# Fitting a minibinder to the loops of PxpA

How does a small helical protein grip a surface made mostly of loops? Our site, on the 5-oxoprolinase subunit PxpA, mixes arginines, aromatic rings and exposed backbone, so a partner must cover greasy patches without stranding the polar groups beside them. All structures and binding outcomes here are computed, not measured.

Here is the target: MKIDINVDMGESFGRYILGDDEALMPYVTSANIATCFHAGDPLVLERTVKWAKKYGVAIGAHIGLPDRQGFGRRQMDISAEELRSDMLYQLGAMDAFLKLHDLKMQHVKPHGILYRMVGEQEKYIDTFLDTIEEYNKDLYIMLHTGCEALKRAEKRGLKTAPEVLIDLGYDENGNWMLERVKKARSPQQVADRAVKVAKERKIDTIDGKLIDVDGCTVCIHGDSPNALEVATAVKKSLESSGVTVTDLNGYFGQT

And here is the 63-residue starting binder: DEEEFYREVLRQAEKQGVEVDEQDRELLRGLVDYFLNDDDVLDISPSQMFYIFLYNRMAAGRR

Structure prediction before any mutation:
Amino acid sequence: MKIDINVDMGESFGRYILGDDEALMPYVTSANIATCFHAGDPLVLERTVKWAKKYGVAIGAHIGLPDRQGFGRRQMDISAEELRSDMLYQLGAMDAFLKLHDLKMQHVKPHGILYRMVGEQEKYIDTFLDTIEEYNKDLYIMLHTGCEALKRAEKRGLKTAPEVLIDLGYDENGNWMLERVKKARSPQQVADRAVKVAKERKIDTIDGKLIDVDGCTVCIHGDSPNALEVATAVKKSLESSGVTVTDLNGYFGQT
Amino acid sequence: DEEEFYREVLRQAEKQGVEVDEQDRELLRGLVDYFLNDDDVLDISPSQMFYIFLYNRMAAGRR
Repeated sequence: MKIDINVDMGESFGRYILGDDEALMPYVTSANIATCFHAGDPLVLERTVKWAKKYGVAIGAHIGLPDRQGFGRRQMDISAEELRSDMLYQLGAMDAFLKLHDLKMQHVKPHGILYRMVGEQEKYIDTFLDTIEEYNKDLYIMLHTGCEALKRAEKRGLKTAPEVLIDLGYDENGNWMLERVKKARSPQQVADRAVKVAKERKIDTIDGKLIDVDGCTVCIHGDSPNALEVATAVKKSLESSGVTVTDLNGYFGQT
Repeated sequence: DEEEFYREVLRQAEKQGVEVDEQDRELLRGLVDYFLNDDDVLDISPSQMFYIFLYNRMAAGRR
């Protein structure tokens, strides 16, 4: 049994710190590094790339909407052409830093509302997939398991990395639920969910049932006060349960 | 609740040495109300709201 642990990183700006990116690196296998649209700046981006390289963490572009004032959390009515251009700009920017450090981009994981926009909204799905296919078809597309974009990506023969959102509520149909005010979950509660996803391919619903899920990666939220405790518990619990914690190339048997 | 969320954002500002005056508090309360109650907005953590506040304050011509 294998699983990837991914984390959103590179979201600091100037002197202002969001999360503790370096401290989390030993406990994760994929870093979604912000590409300076919703958050971050070029210096933070390169610093985060260097940390990921130092710890052997695979790197993906955490592409966002041009919405610093909303942290990429607000629906925007952009054209498909604008989406394509915004994606290419951010992917190209990430590749410039990766090239200088002899690294390759593993994946793309959209940030915030863009994750929903390109995952489920008809206006954006095919443009998102076309852009990735045109730019670099070897990228894993990291989106929520079972979303429409991943179904279409698979039909196209593109690489997918289905994600399970272990910090969110699920309904009985496998839909994740928006929680306006998150209930606190202990590090061990999050870890137990990760183990169940990895070993049993199941997750608990809000009404206490277990449903089937198929995912290769789970996310750690690095900006919470207890992020390091959560990351530590998740990795420890997975390993002690006999799960191999590895990046996407290790998960899918790539060298 | 919304008030507890607002107070946690203020704690983030204090932690990073950012002064929040009365005009800033009015801005922050408006942002918190919008982001926690608009159906088209995804879940926001207090740390992320702190950054939203900073970007909006800068766009308004404040530090």

Each round makes substitutions in the best design so far, which we call the template, and is judged against it.

## Round 1: Y55->H

Y55->H seems to help predicted binding, and it enters the template. In the binder's third helix, either ring rests against target F13, R68 and Q69, while binder Q16 picks up a contact with target I17. Perhaps the smaller ring fits more comfortably, though the unchanged partners leave that open.

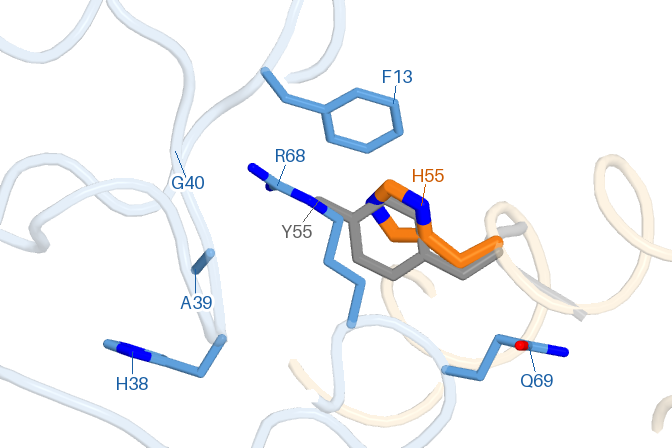
Y55->H, with the old side chain gray, the new one orange, and target residues including F13, R68 and Q69 blue. These views use one predicted model apiece and draw its polar contacts as dashes; the text counts only contacts that most of the models share.

## Round 2: H55->M

As for H55->M, modelled binding is essentially unaffected, so histidine stays. Methionine meets the same three target residues, and contacts elsewhere, including binder I52 with target Q69, slip away. Apparently a flexible chain can cover this patch about as well as a small ring.

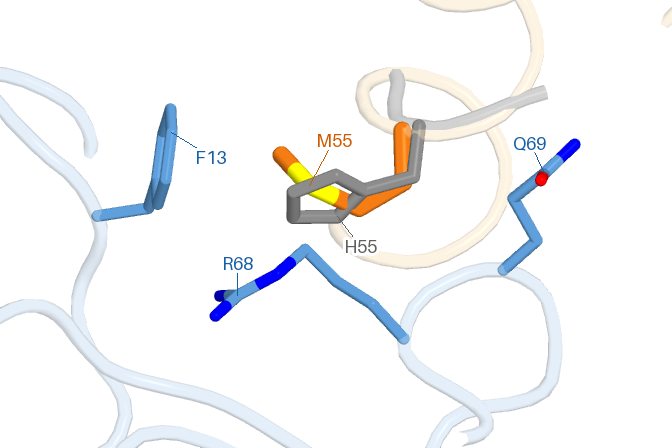
H55->M beside target F13, R68 and Q69.

## Round 3: D43->P

The D43->P variant is a keeper, predicted to bind better. In the loop before the binder's third helix, aspartate touches target L178, E179 and R180 and makes a backbone hydrogen bond to R73. In this prediction, proline retains only L178.

Binder F35 gains a backbone hydrogen bond to target R180, and binder V41 reaches target R74, although binder D39 loses its salt bridge to target R180. Proline restricts backbone rotation, so it may hold the loop in a useful shape.

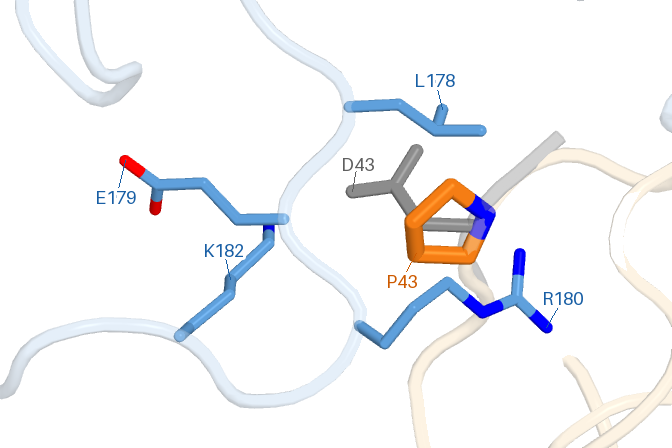
D43->P near target L178, E179, R180 and K182.

## Round 4: L36->F and F50->Q

With L36->F and F50->Q introduced, predicted affinity falls sharply, and we keep neither. Binder position 36, in the second helix, only grazes target R180 either way. In the third helix, F50 leans on target Y16, whereas glutamine merely brushes target I17. Lost nonpolar packing or a disturbed binder fold could be responsible, but we cannot separate the two substitutions.

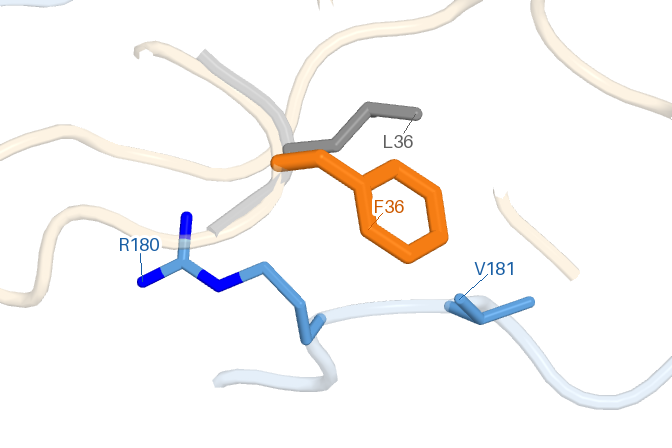
L36->F near target R180 and V181.

## Round 5: F50->L

Our model estimates that F50->L leaves binding about the same, and the template stands. Leucine gives up the contact with target Y16 and finds no lasting replacement. That contact therefore looks dispensable, and its loss alone is unlikely to explain round 4.

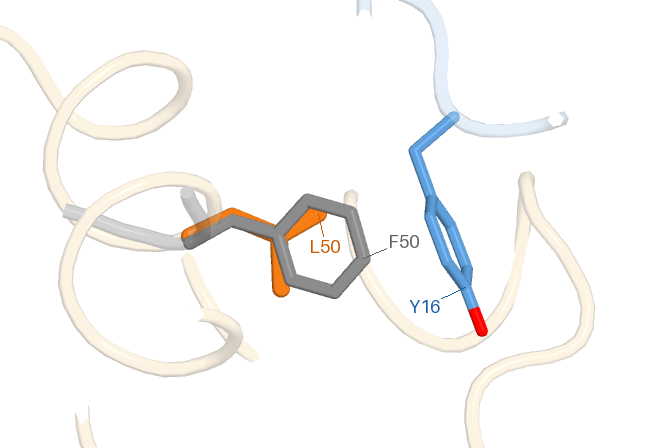
F50->L beside target Y16.

## Round 6: F35->L and D38->A

Together, F35->L and D38->A seem not to matter for predicted binding, so neither is adopted. At binder position 35, leucine still touches target R74 but loses G70 and the backbone bond to R180. In the binder's loop, alanine preserves position 38's own backbone bond to target R180. A new backbone pairing between binder D40 and target Q75 may offset the losses.

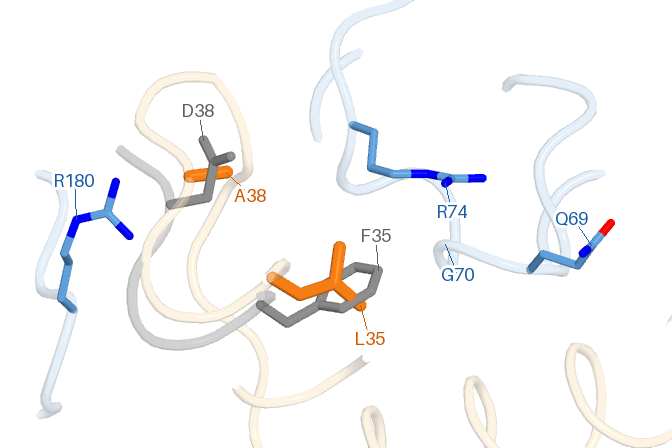
F35->L and D38->A with target Q69, G70, R74 and R180.

## Round 7: I44->V

With I44->V, computed binding improves, and valine joins the template. This loop residue lies against target R73 before and after, while binder Y51 gains a hydrogen bond to target R68. Valine keeps isoleucine's branching with one carbon fewer, which may let the neighboring helix settle differently.

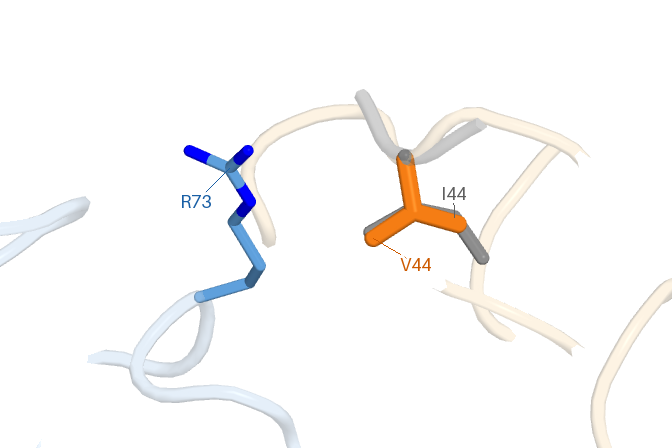
I44->V beside target R73.

## Round 8: D38->A

The D38->A variant brings no predicted gain or loss, and the template is unchanged. The bond to target R180 survives, since it comes from the binder's backbone. Hydrogen bonds from binder F35 to target R180 and from binder Y51 to target R68 disappear at no evident cost.

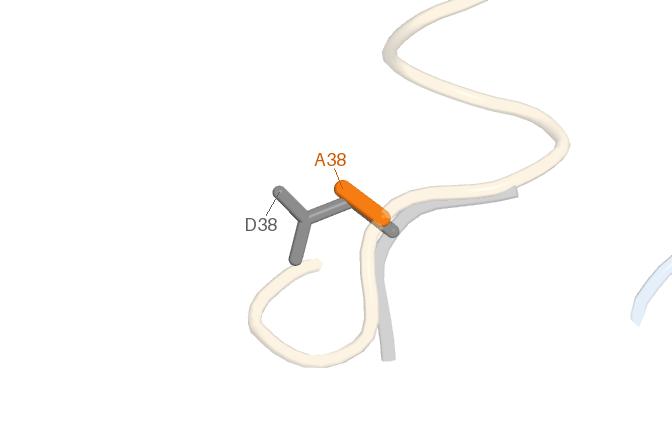
D38->A, with no target residue near enough to draw.

## Round 9: D38->N

With D38->N introduced, expected affinity holds steady, so aspartate stays. Again the backbone bond to target R180 persists, and binder Y51 lets go of target R68. Even near an arginine, this position appears not to need a negative charge.

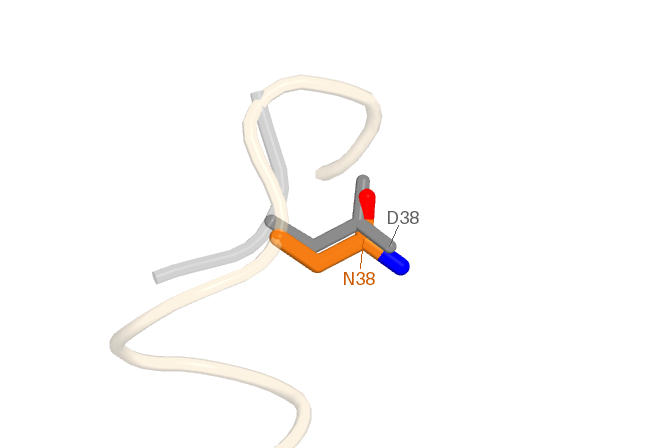
D38->N, with no target residue within drawing range.

## Round 10: I52->Q

Our model estimates that I52->Q greatly diminishes binding, and we discard it. Isoleucine, in the third helix, sits against target Q69, G70 and F71. Glutamine keeps those neighbors and even adds a hydrogen bond to the G70 backbone.

Why the loss? Burying an amide means stripping away its water, and the new bond probably fails to repay that cost. Binder Y51 also loses its bond to the backbone of target H38, and binder L54 leaves target F13.

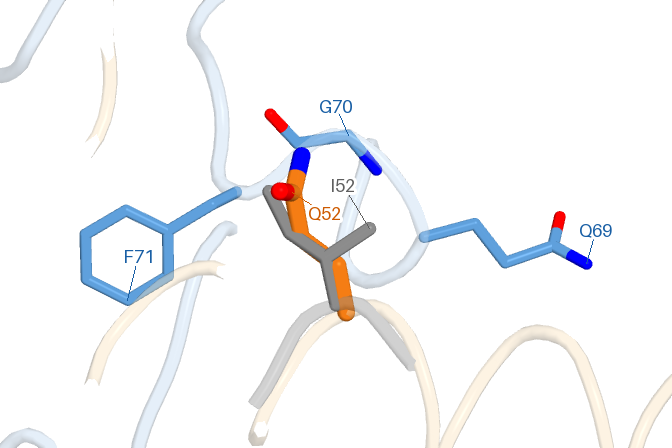
I52->Q against target Q69, G70 and F71.

## Round 11: N56->L

N56->L seems to hurt predicted binding, so asparagine remains. One helical turn beyond position 52, the binder's asparagine hydrogen-bonds to both the backbone and side chain of target Q69. Leucine still touches that residue, but its hydrocarbon side chain can make neither bond, a likely reason for the decline. Binder Y51 also shifts toward target S12 and Y16.

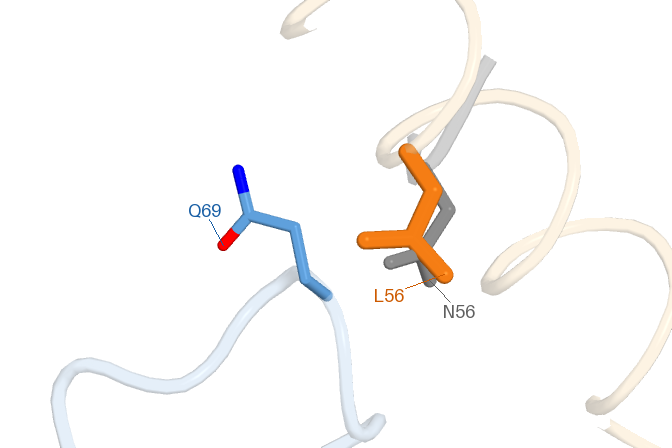
N56->L beside target Q69.

## Round 12: D38->L and V41->R

Under D38->L and V41->R, modelled binding suffers, and both are dropped. Each loop position loses its backbone bond to target R180, and binder L42 loses its backbone pairing with target R73. Where valine rests on target R74, the new arginine puts its positive charge beside target R180. Repulsion is plausible, although the leucine may contribute too.

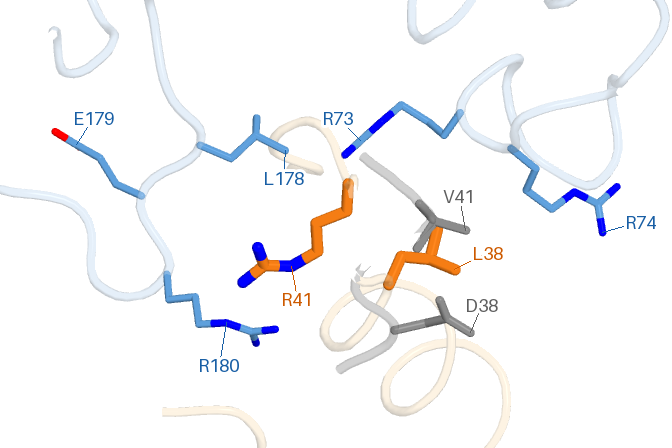
V41->R and D38->L among target R73, R74, L178, E179 and R180.

## Round 13: Y51->W

The Y51->W variant is one to drop, with weaker predicted binding. From the third helix, tyrosine contacts target F13, L18, A39 and F71 and hydrogen-bonds to R68 and the H38 backbone. Tryptophan leaves target A39 and spreads toward E11, S12, Y16 and I17, making neither bond. Broader coverage apparently does not make up for a ring that lacks a polar anchor.

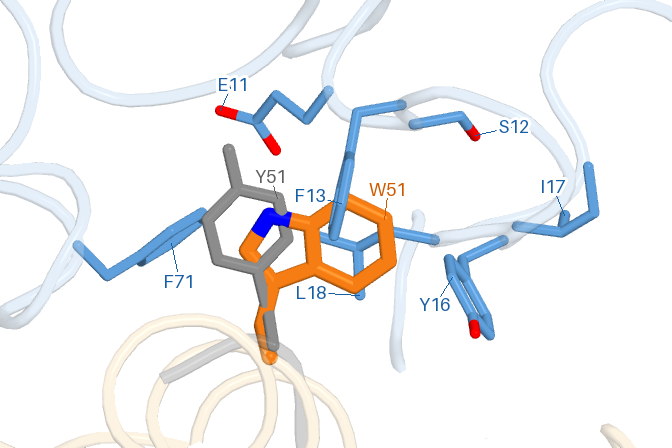
Y51->W among target residues including F13, Y16, L18 and F71.

## Round 14: D38->N and Y51->H

With D38->N and Y51->H introduced, predicted affinity rises, and both enter the template. Asparagine keeps the backbone bond to target R180. Because it is neutral alone on this same template in round 9, the gain points to histidine.

That smaller ring nestles among target F13, Y16, I17 and L18, trading tyrosine's hydrogen bonds for one to the I17 backbone. A compact, polar ring seems to suit this target loop.

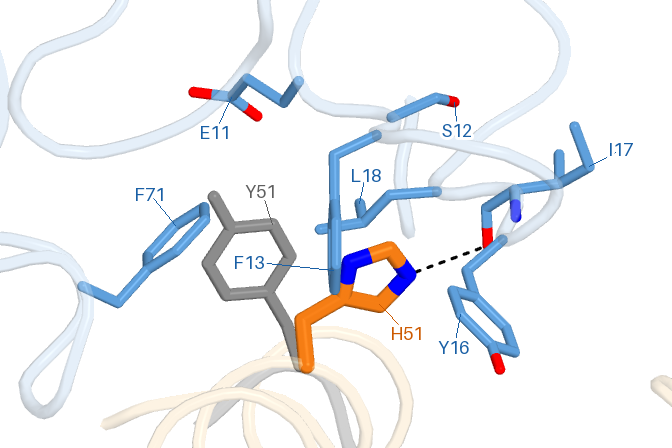
Y51->H among target residues including F13, Y16, I17 and L18.

## Round 15: Q16->L

Our model estimates that Q16->L diminishes binding, so glutamine stays in the first helix. The backbone bond to target R15 survives, but leucine turns to target Y16, giving up both the packing and the hydrogen bond with I17. Binder H51 also loses its packing against target F13 and I17. The amide may help keep this edge of the interface aligned.

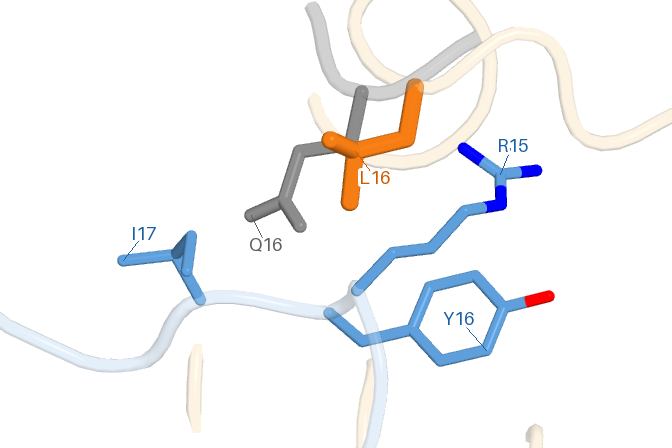
Q16->L near target R15, Y16 and I17.

## Round 16: I52->N

I52->N appears to weaken computed binding, and we retain isoleucine. In this template it covers target G70 and F71. Asparagine touches target Q69 and G70 and exchanges the F71 packing for a hydrogen bond to that residue's backbone. As with glutamine, an added bond seems poor compensation for losing a nonpolar side chain.

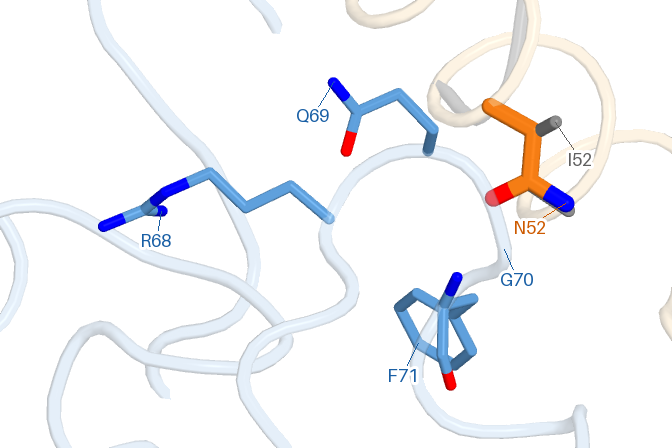
I52->N beside target R68, Q69, G70 and F71.

## Round 17: H51->Y and A59->I

As for H51->Y with A59->I, predicted binding suffers, and the template stands. Tyrosine abandons target I17 and resumes its bonds to H38 and R68. Farther along the helix, isoleucine presses on target Q69, which alanine only skims, and binder N56 loses its bond to that side chain. The result agrees with round 14, but either substitution could carry the cost.

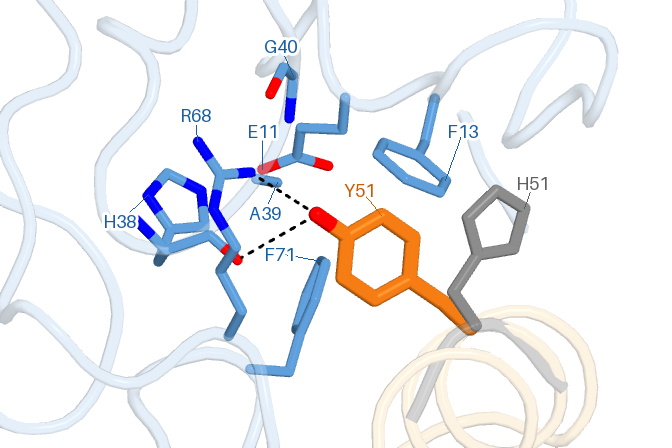
H51->Y among target residues including F13, H38, A39, R68 and F71.

## What this target wants

The best design overall comes from round 14. It carries D38->N, D43->P, I44->V, Y51->H and Y55->H, and is predicted to bind far better than the start, with a confidently modelled interface.

Its sequence is: DEEEFYREVLRQAEKQGVEVDEQDRELLRGLVDYFLNNDDVLPVSPSQMFHIFLHNRMAAGRR

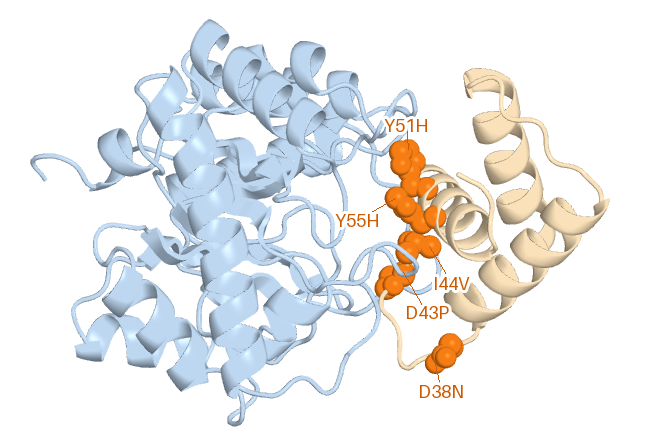
The final complex, with the target pale blue, the binder pale orange, and side chains that differ from the start as orange spheres.

Along the binder's third helix, the predictions favor histidine at 51, nonpolar isoleucine at 52, histidine or methionine over tyrosine at 55, and a hydrogen-bonding amide at 56. In the first helix, they favor an amide at 16 that reaches the target's backbone.

In the binder's loop, they favor proline at 43 and valine at 44, with backbone bonds to target R73 and R180 preserved. Binder position 38 accepts aspartate, alanine or asparagine. Binder L42, S45 and Q48 also carry modelled contacts, though no round varies them.

The predictions argue against amides at binder position 52, tryptophan at 51, and leucine at 16 or 56. More tentatively, because these changes come in pairs, they warn against arginine at 41 with leucine at 38, and phenylalanine at 36 with glutamine at 50.